Researcher: How does an antibody grip a surface that mixes greasy side chains, exposed loop backbone and a polar, charged helix? That is the problem at this site on phosphoribosylglycinamide formyltransferase 1.

The target sequence is: MRILSPEFIKKFKNRILNIHPSILPAFPGLDAQRQAIESGASHSGCTVHFVDEGVDTGPILVQETVKIKNDDTEETLSKRILAKEHKAYPEAVRLIAEKKISVVGRKVKILS

The starting Fv is: VH: EVQLVQSGAEVKKPGASVKVSCKASGYTDNSYLVYWVRQAPGQGLEWIGEIYSHSDYTNFNEKFKSRATLTVDTSTSTAYLELSSLRSEDTAVYYCARSGRNNYWGQGTLVTVSS VL: DIQMTQSPSSLSASVGDRVTITCKASQNIFAFLAWFQQKPGKAPKGLIRSADILQSGVPSRFSGSGSGTDFTLTISSLQPEDFATYYCQQSFAVPKTFGQGTKVEIK

Modeller: All structures and binding effects here come from a computer model's assessment of the interface, not from measurement. Numbering runs sequentially along each chain. Binder residues carry VH or VL, and the others belong to the target. Each candidate is compared with the parent, the best design so far.

Researcher: What does VH H54Y do in CDR-H2?

Modeller: It is predicted to be harmless, with no gain, so the parent stays. Either ring lies against R34 on the target helix.

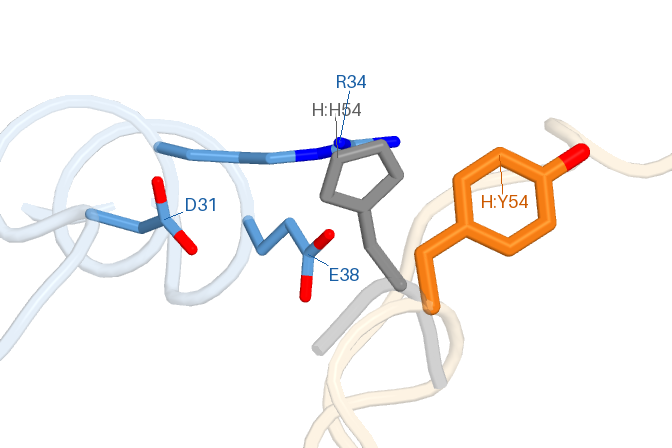
VH H54Y near target D31, R34 and E38, with the old side chain gray, the new one orange and target residues blue. Dashes in these pictures mark polar contacts in a single prediction; the text counts only contacts that most of the models share.

Researcher: And VH S55N and Y57L in CDR-H2, with VL F32L in CDR-L1?

Modeller: That candidate is predicted to bind worse. VH N55 and H54 gain hydrogen bonds to D31 and E38, respectively, but VH S99 loses its bond to S39. VH L57 gives up P28, and VL L32 loses the ring's packing against A26 and F27. Lost packing may outweigh the new bonds, though no change is isolated.

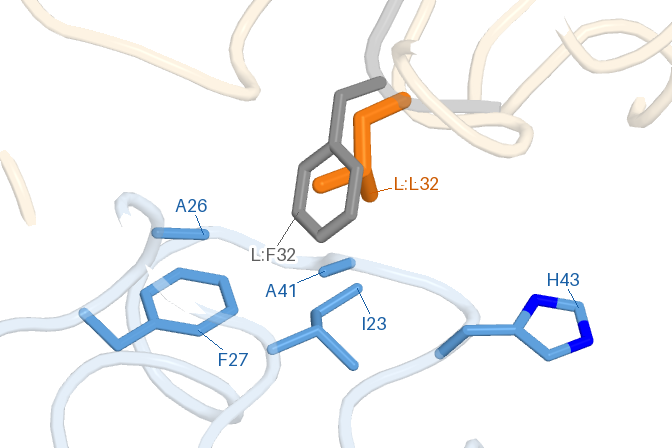
VL F32L beside target I23, A26, F27, A41 and H43.

Researcher: What about VH Y32K in CDR-H1?

Modeller: It is predicted to bind about as well. Lysine rests against E38, which tyrosine only grazes, but approaching that opposite charge brings no evident benefit.

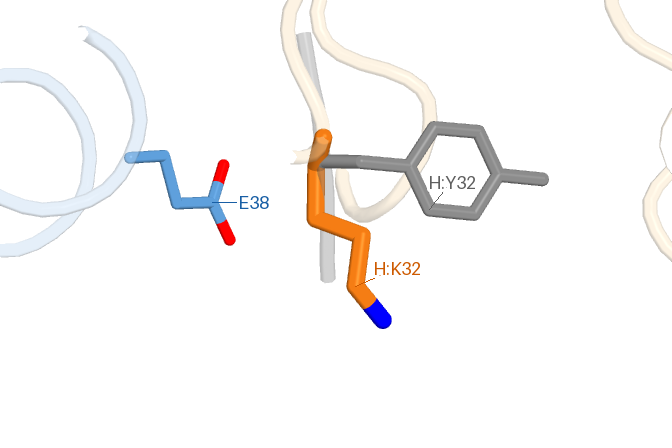
VH Y32K beside target E38.

Researcher: How does VL F92D fare in CDR-L3?

Modeller: It is predicted to bind far worse. Phenylalanine covers I23, L24, P25 and A26, and its backbone hydrogen-bonds to that of A26. The candidate cannot be placed reliably, but a carboxylate plausibly suits this nonpolar loop poorly.

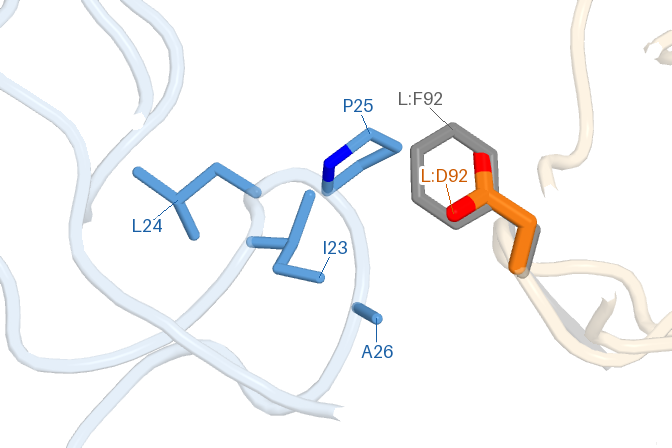
VL F92D laid onto the parent's pose, with target I23, L24, P25 and A26.

Researcher: And VH Y57F?

Modeller: The change is predicted to be neutral. The ring still meets P28 and Q35, suggesting that the hydroxyl is dispensable.

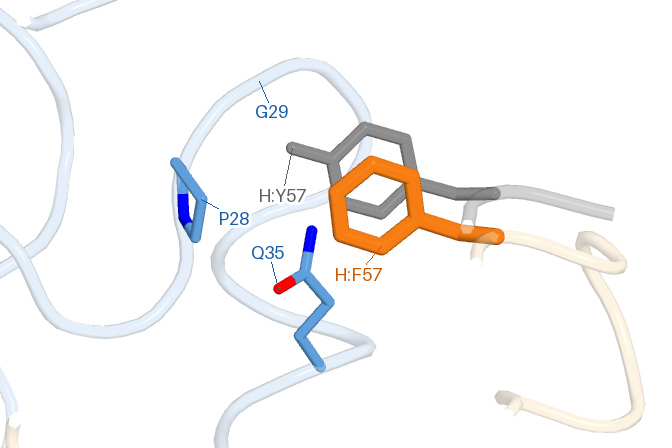
VH Y57F near target P28, G29 and Q35.

Researcher: What if VL F92Y adds a hydroxyl?

Modeller: That is predicted to be harmless. Tyrosine keeps the ring's contacts and the A26 backbone bond, and adds a hydrogen bond to the backbone of L24. VL A93 loses contact with P25, and there is no net advantage.

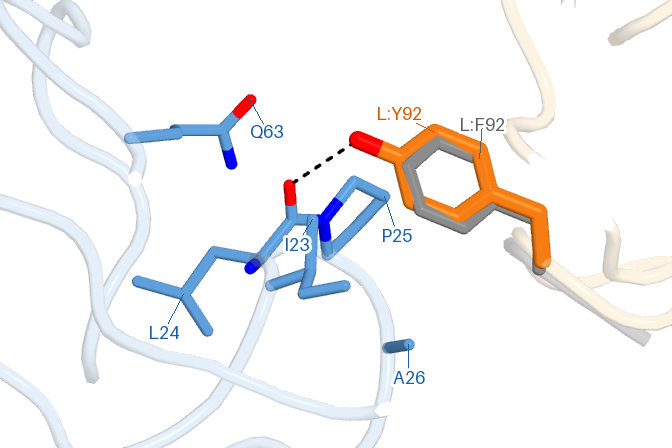
VL F92Y with target I23, L24, P25, A26 and Q63.

Researcher: Suppose VH S31H and L33K in CDR-H1 accompany VL S50Y in CDR-L2.

Modeller: Together they are predicted to be very harmful. In the parent, VH S31 hydrogen-bonds to E38, VH L33 skims that residue, and VL S50 bonds to the backbones of G40 and S42. Larger replacements may crowd these places, but without a trustworthy structure the cause stays open.

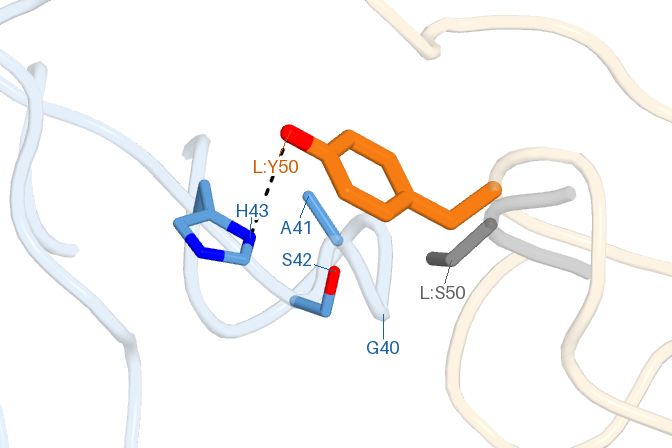
VL S50Y near target G40, A41, S42 and H43.

Researcher: What about VH Y32N with VH Y57L and VL F32L?

Modeller: This candidate is predicted to bind worse. VH N32 gains a hydrogen bond to E38 while VH S31 loses its own. VH L57 leaves P28, and VL L32 meets I23 instead of A26 and F27. Both candidates with this leucine pair fall behind, which casts suspicion on the pair without separating its members.

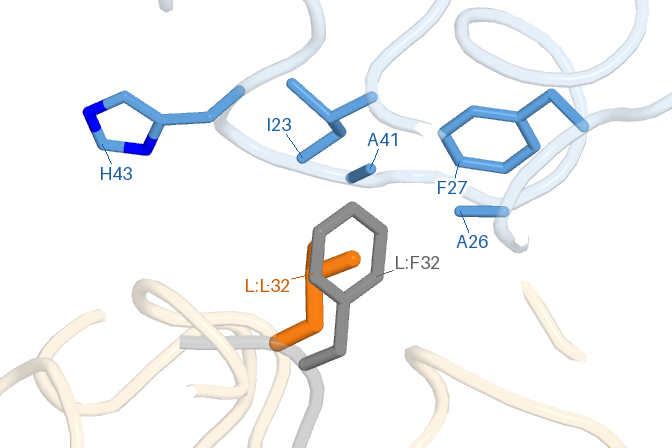
VL F32L among target I23, A26, F27, A41 and H43.

Researcher: And a larger ring, VL F92W?

Modeller: It is predicted to be harmful. Tryptophan still covers I23 through A26, but the A26 backbone bond disappears and VL F30 loses I23 and T65. New contacts from VH S31 to R34 and VL F32 to I23 apparently fail to compensate. The bulk may disturb how the loops fit together.

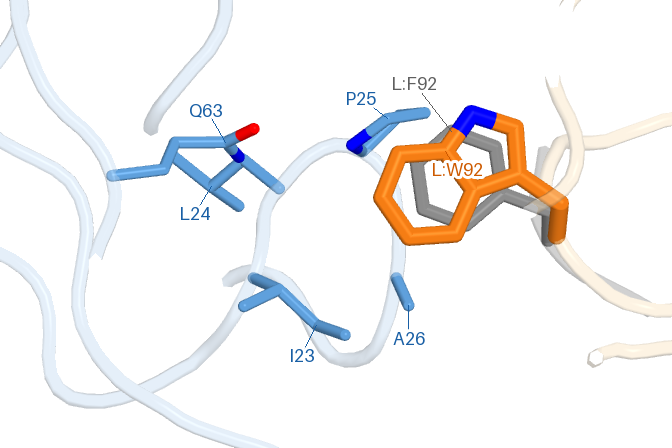
VL F92W with target I23, L24, P25, A26 and Q63.

Researcher: What does VL S50Y do alone?

Modeller: The candidate is predicted to bind worse. Tyrosine leans on S42 but forfeits serine's bonds to the G40 and S42 backbones. The setback is smaller than with VH S31H and L33K included, so those probably add harm.

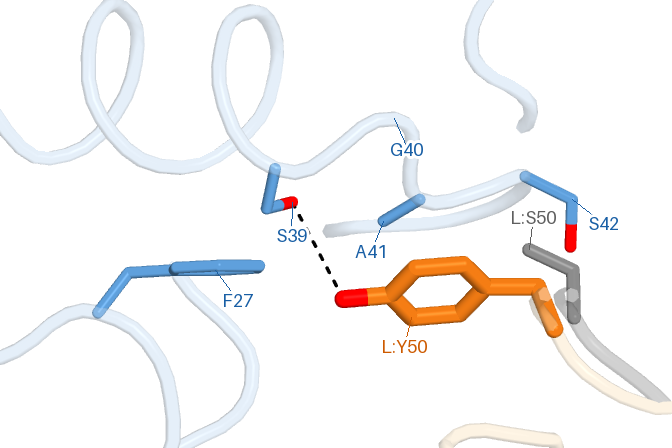
VL S50Y beside target F27, S39, G40, A41 and S42.

Researcher: How about VH Y57F, VL A31V in CDR-L1 and VL R49L in the framework?

Modeller: The combination is predicted to be neutral. VH F57 loosens from P28 and Q35, and VL L49 loses arginine's bond to the G40 backbone. VL V31 reaches H43, whereas alanine only brushes S42, so gains and losses may cancel.

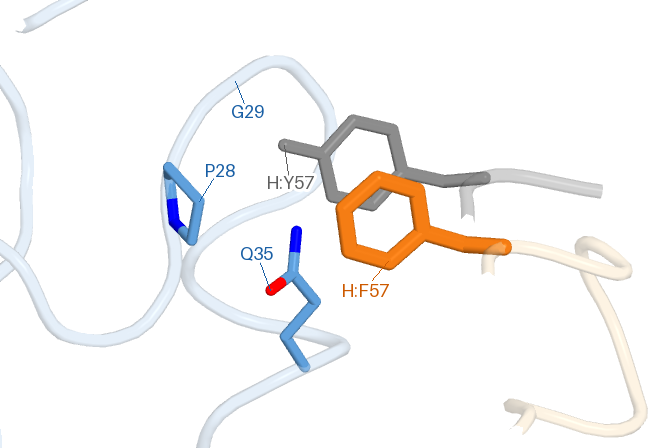
VH Y57F beside target P28, G29 and Q35.

Researcher: And VH Y57W?

Modeller: It is predicted to bind much like the parent. Tryptophan keeps P28 and trades Q35 for G29, so the extra ring seems only to shift the contact.

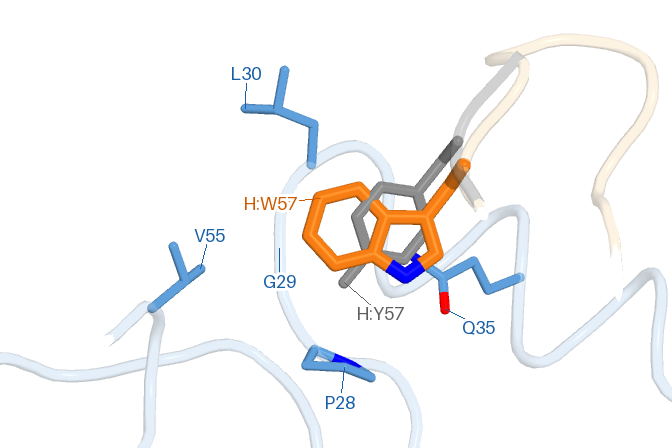
VH Y57W with target P28, G29, L30, Q35 and V55.

Researcher: What happens with VH R101Q in CDR-H3?

Modeller: That change is predicted to be harmless. Arginine lies against N70 and bonds to its backbone, while glutamine merely grazes G40 and N70. That bond appears to contribute little. The starting design is still the parent.

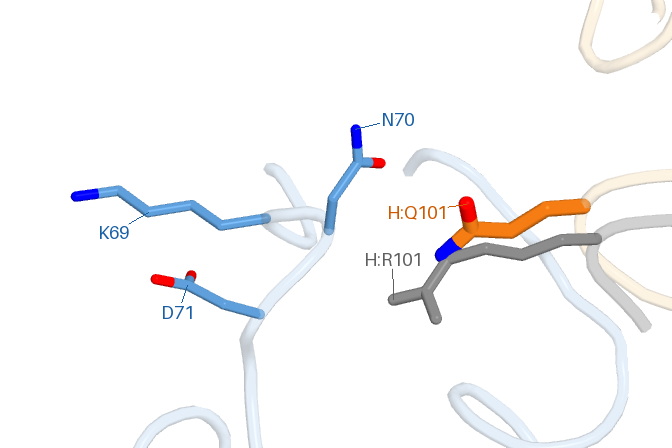
VH R101Q near target K69, N70 and D71.

Researcher: What about VL S50G?

Modeller: It is predicted to bind better and becomes the parent. Glycine hardly reaches S42, and both serine bonds vanish, as do the VH S99 bond to S39 and the VL A93 contact with P25. These losses do not explain the gain. Perhaps space beside this target loop is tight.

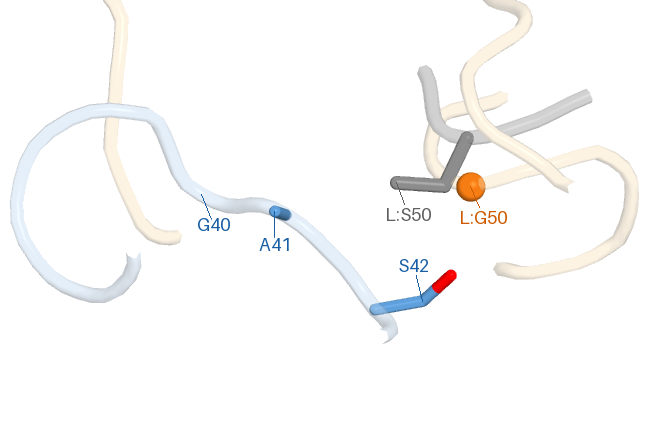
VL S50G beside target G40, A41 and S42.

Researcher: From that parent, what does VL G50D do?

Modeller: It is predicted to be harmful, so glycine stays. Aspartate presses against S42 and bonds to its side chain and backbone, while VH G100 gains a backbone bond to S39. Accommodating a larger, charged group and stripping away its water may cost more than those bonds return.

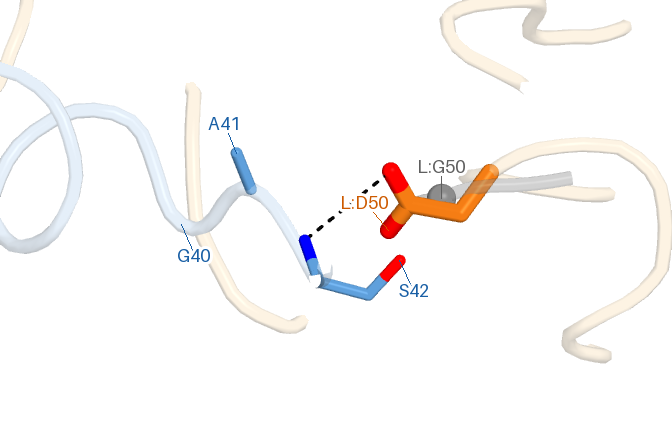
VL G50D beside target G40, A41 and S42.

Researcher: And VH Y57R?

Modeller: This change is predicted to be helpful and is carried forward. Arginine keeps the parent's Q35 contact and adds a hydrogen bond to the L30 backbone. A long, flexible donor may reach a carbonyl that the rings cannot use.

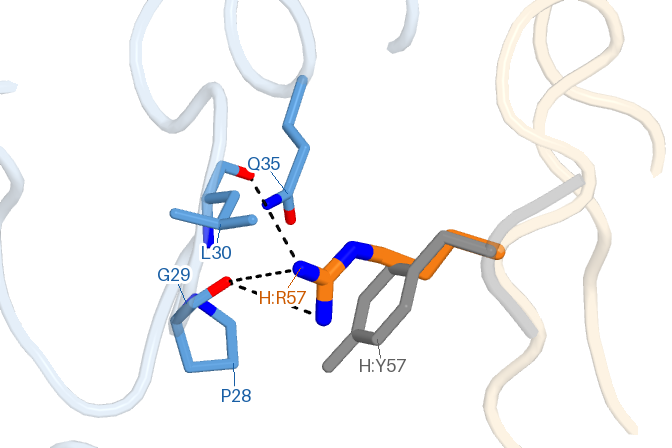
VH Y57R with target P28, G29, L30 and Q35.

Researcher: What of VH R57K, with VH S99A in CDR-H3 and VL F30W in CDR-L1?

Modeller: They are predicted to be neutral together, and the parent stands. VH K57 bonds to the backbone of P28 instead of L30 and leaves Q35. VH A99 touches S39 as serine does, and VL W30 adds Q63 to the existing I23 and T65 contacts.

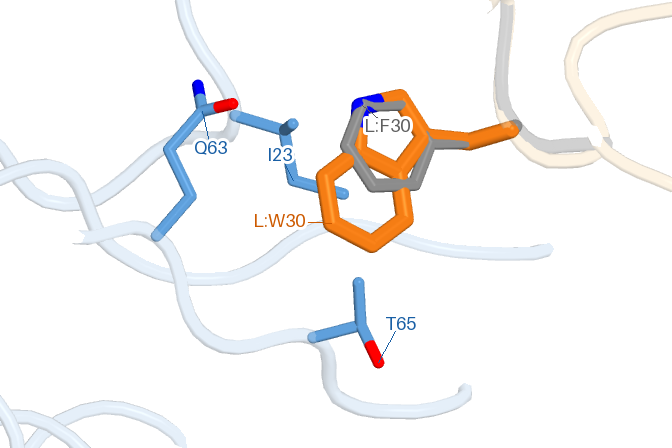
VL F30W near target I23, Q63 and T65.

Researcher: And VH L33F, VH H54Y and VL F92L together?

Modeller: That candidate is predicted to bind better, and all three are kept. VH F33 extends from S39 to Q35 and E38, and VH Y54 adds D31 to R34. VL L92 narrows its packing to P25 but retains the A26 backbone bond. Hydrogen bonds appear from VH Y52 to E38, VH G100 to S39 and the VL G50 backbone to S42. Meanwhile, VH S31 packs less on E38, and VH R57 leaves L30 and Q35. Broader coverage of the helix may explain the gain, but no single change can take the credit.

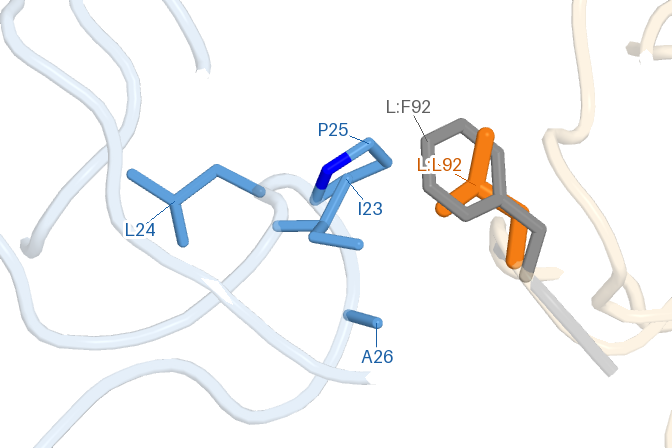
VL F92L with target I23, L24, P25 and A26.

Researcher: Which design comes out best overall?

Modeller: The one carrying VH L33F, H54Y and Y57R with VL S50G and F92L. It is predicted to bind far better than the start, with a confidently modelled interface.

Its sequence is: VH: EVQLVQSGAEVKKPGASVKVSCKASGYTDNSYFVYWVRQAPGQGLEWIGEIYSYSDRTNFNEKFKSRATLTVDTSTSTAYLELSSLRSEDTAVYYCARSGRNNYWGQGTLVTVSS VL: DIQMTQSPSSLSASVGDRVTITCKASQNIFAFLAWFQQKPGKAPKGLIRGADILQSGVPSRFSGSGSGTDFTLTISSLQPEDFATYYCQQSLAVPKTFGQGTKVEIK

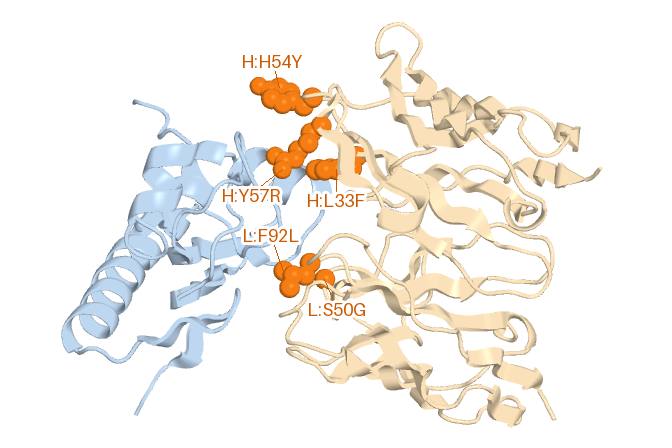
The whole final complex, with the target pale blue, the binder pale orange and side chains that differ from the start as orange spheres.

Researcher: So what does this target want from a binder?

Modeller: The predictions favor nonpolar cover for the loop from I23 to F27: rings at VL 30 and 32, and a residue at VL 92 that preserves the A26 backbone bond. Phenylalanine or tyrosine serves there, as does leucine in the final combination. Beside G40 and S42, they favor glycine at VL 50.

Along the helix, the favored design places aromatics at VH 33, 52 and 54, with VH S31 and Y52 bonding to E38. At VH 57, arginine is preferred, offering a hydrogen bond to loop backbone, at P28 in the final design.

The predictions argue against aspartate or tryptophan at VL 92, tyrosine or aspartate at VL 50, and paired leucines at VH 57 and VL 32. They also caution against adding hydrogen bonds without considering whether the side chain fits.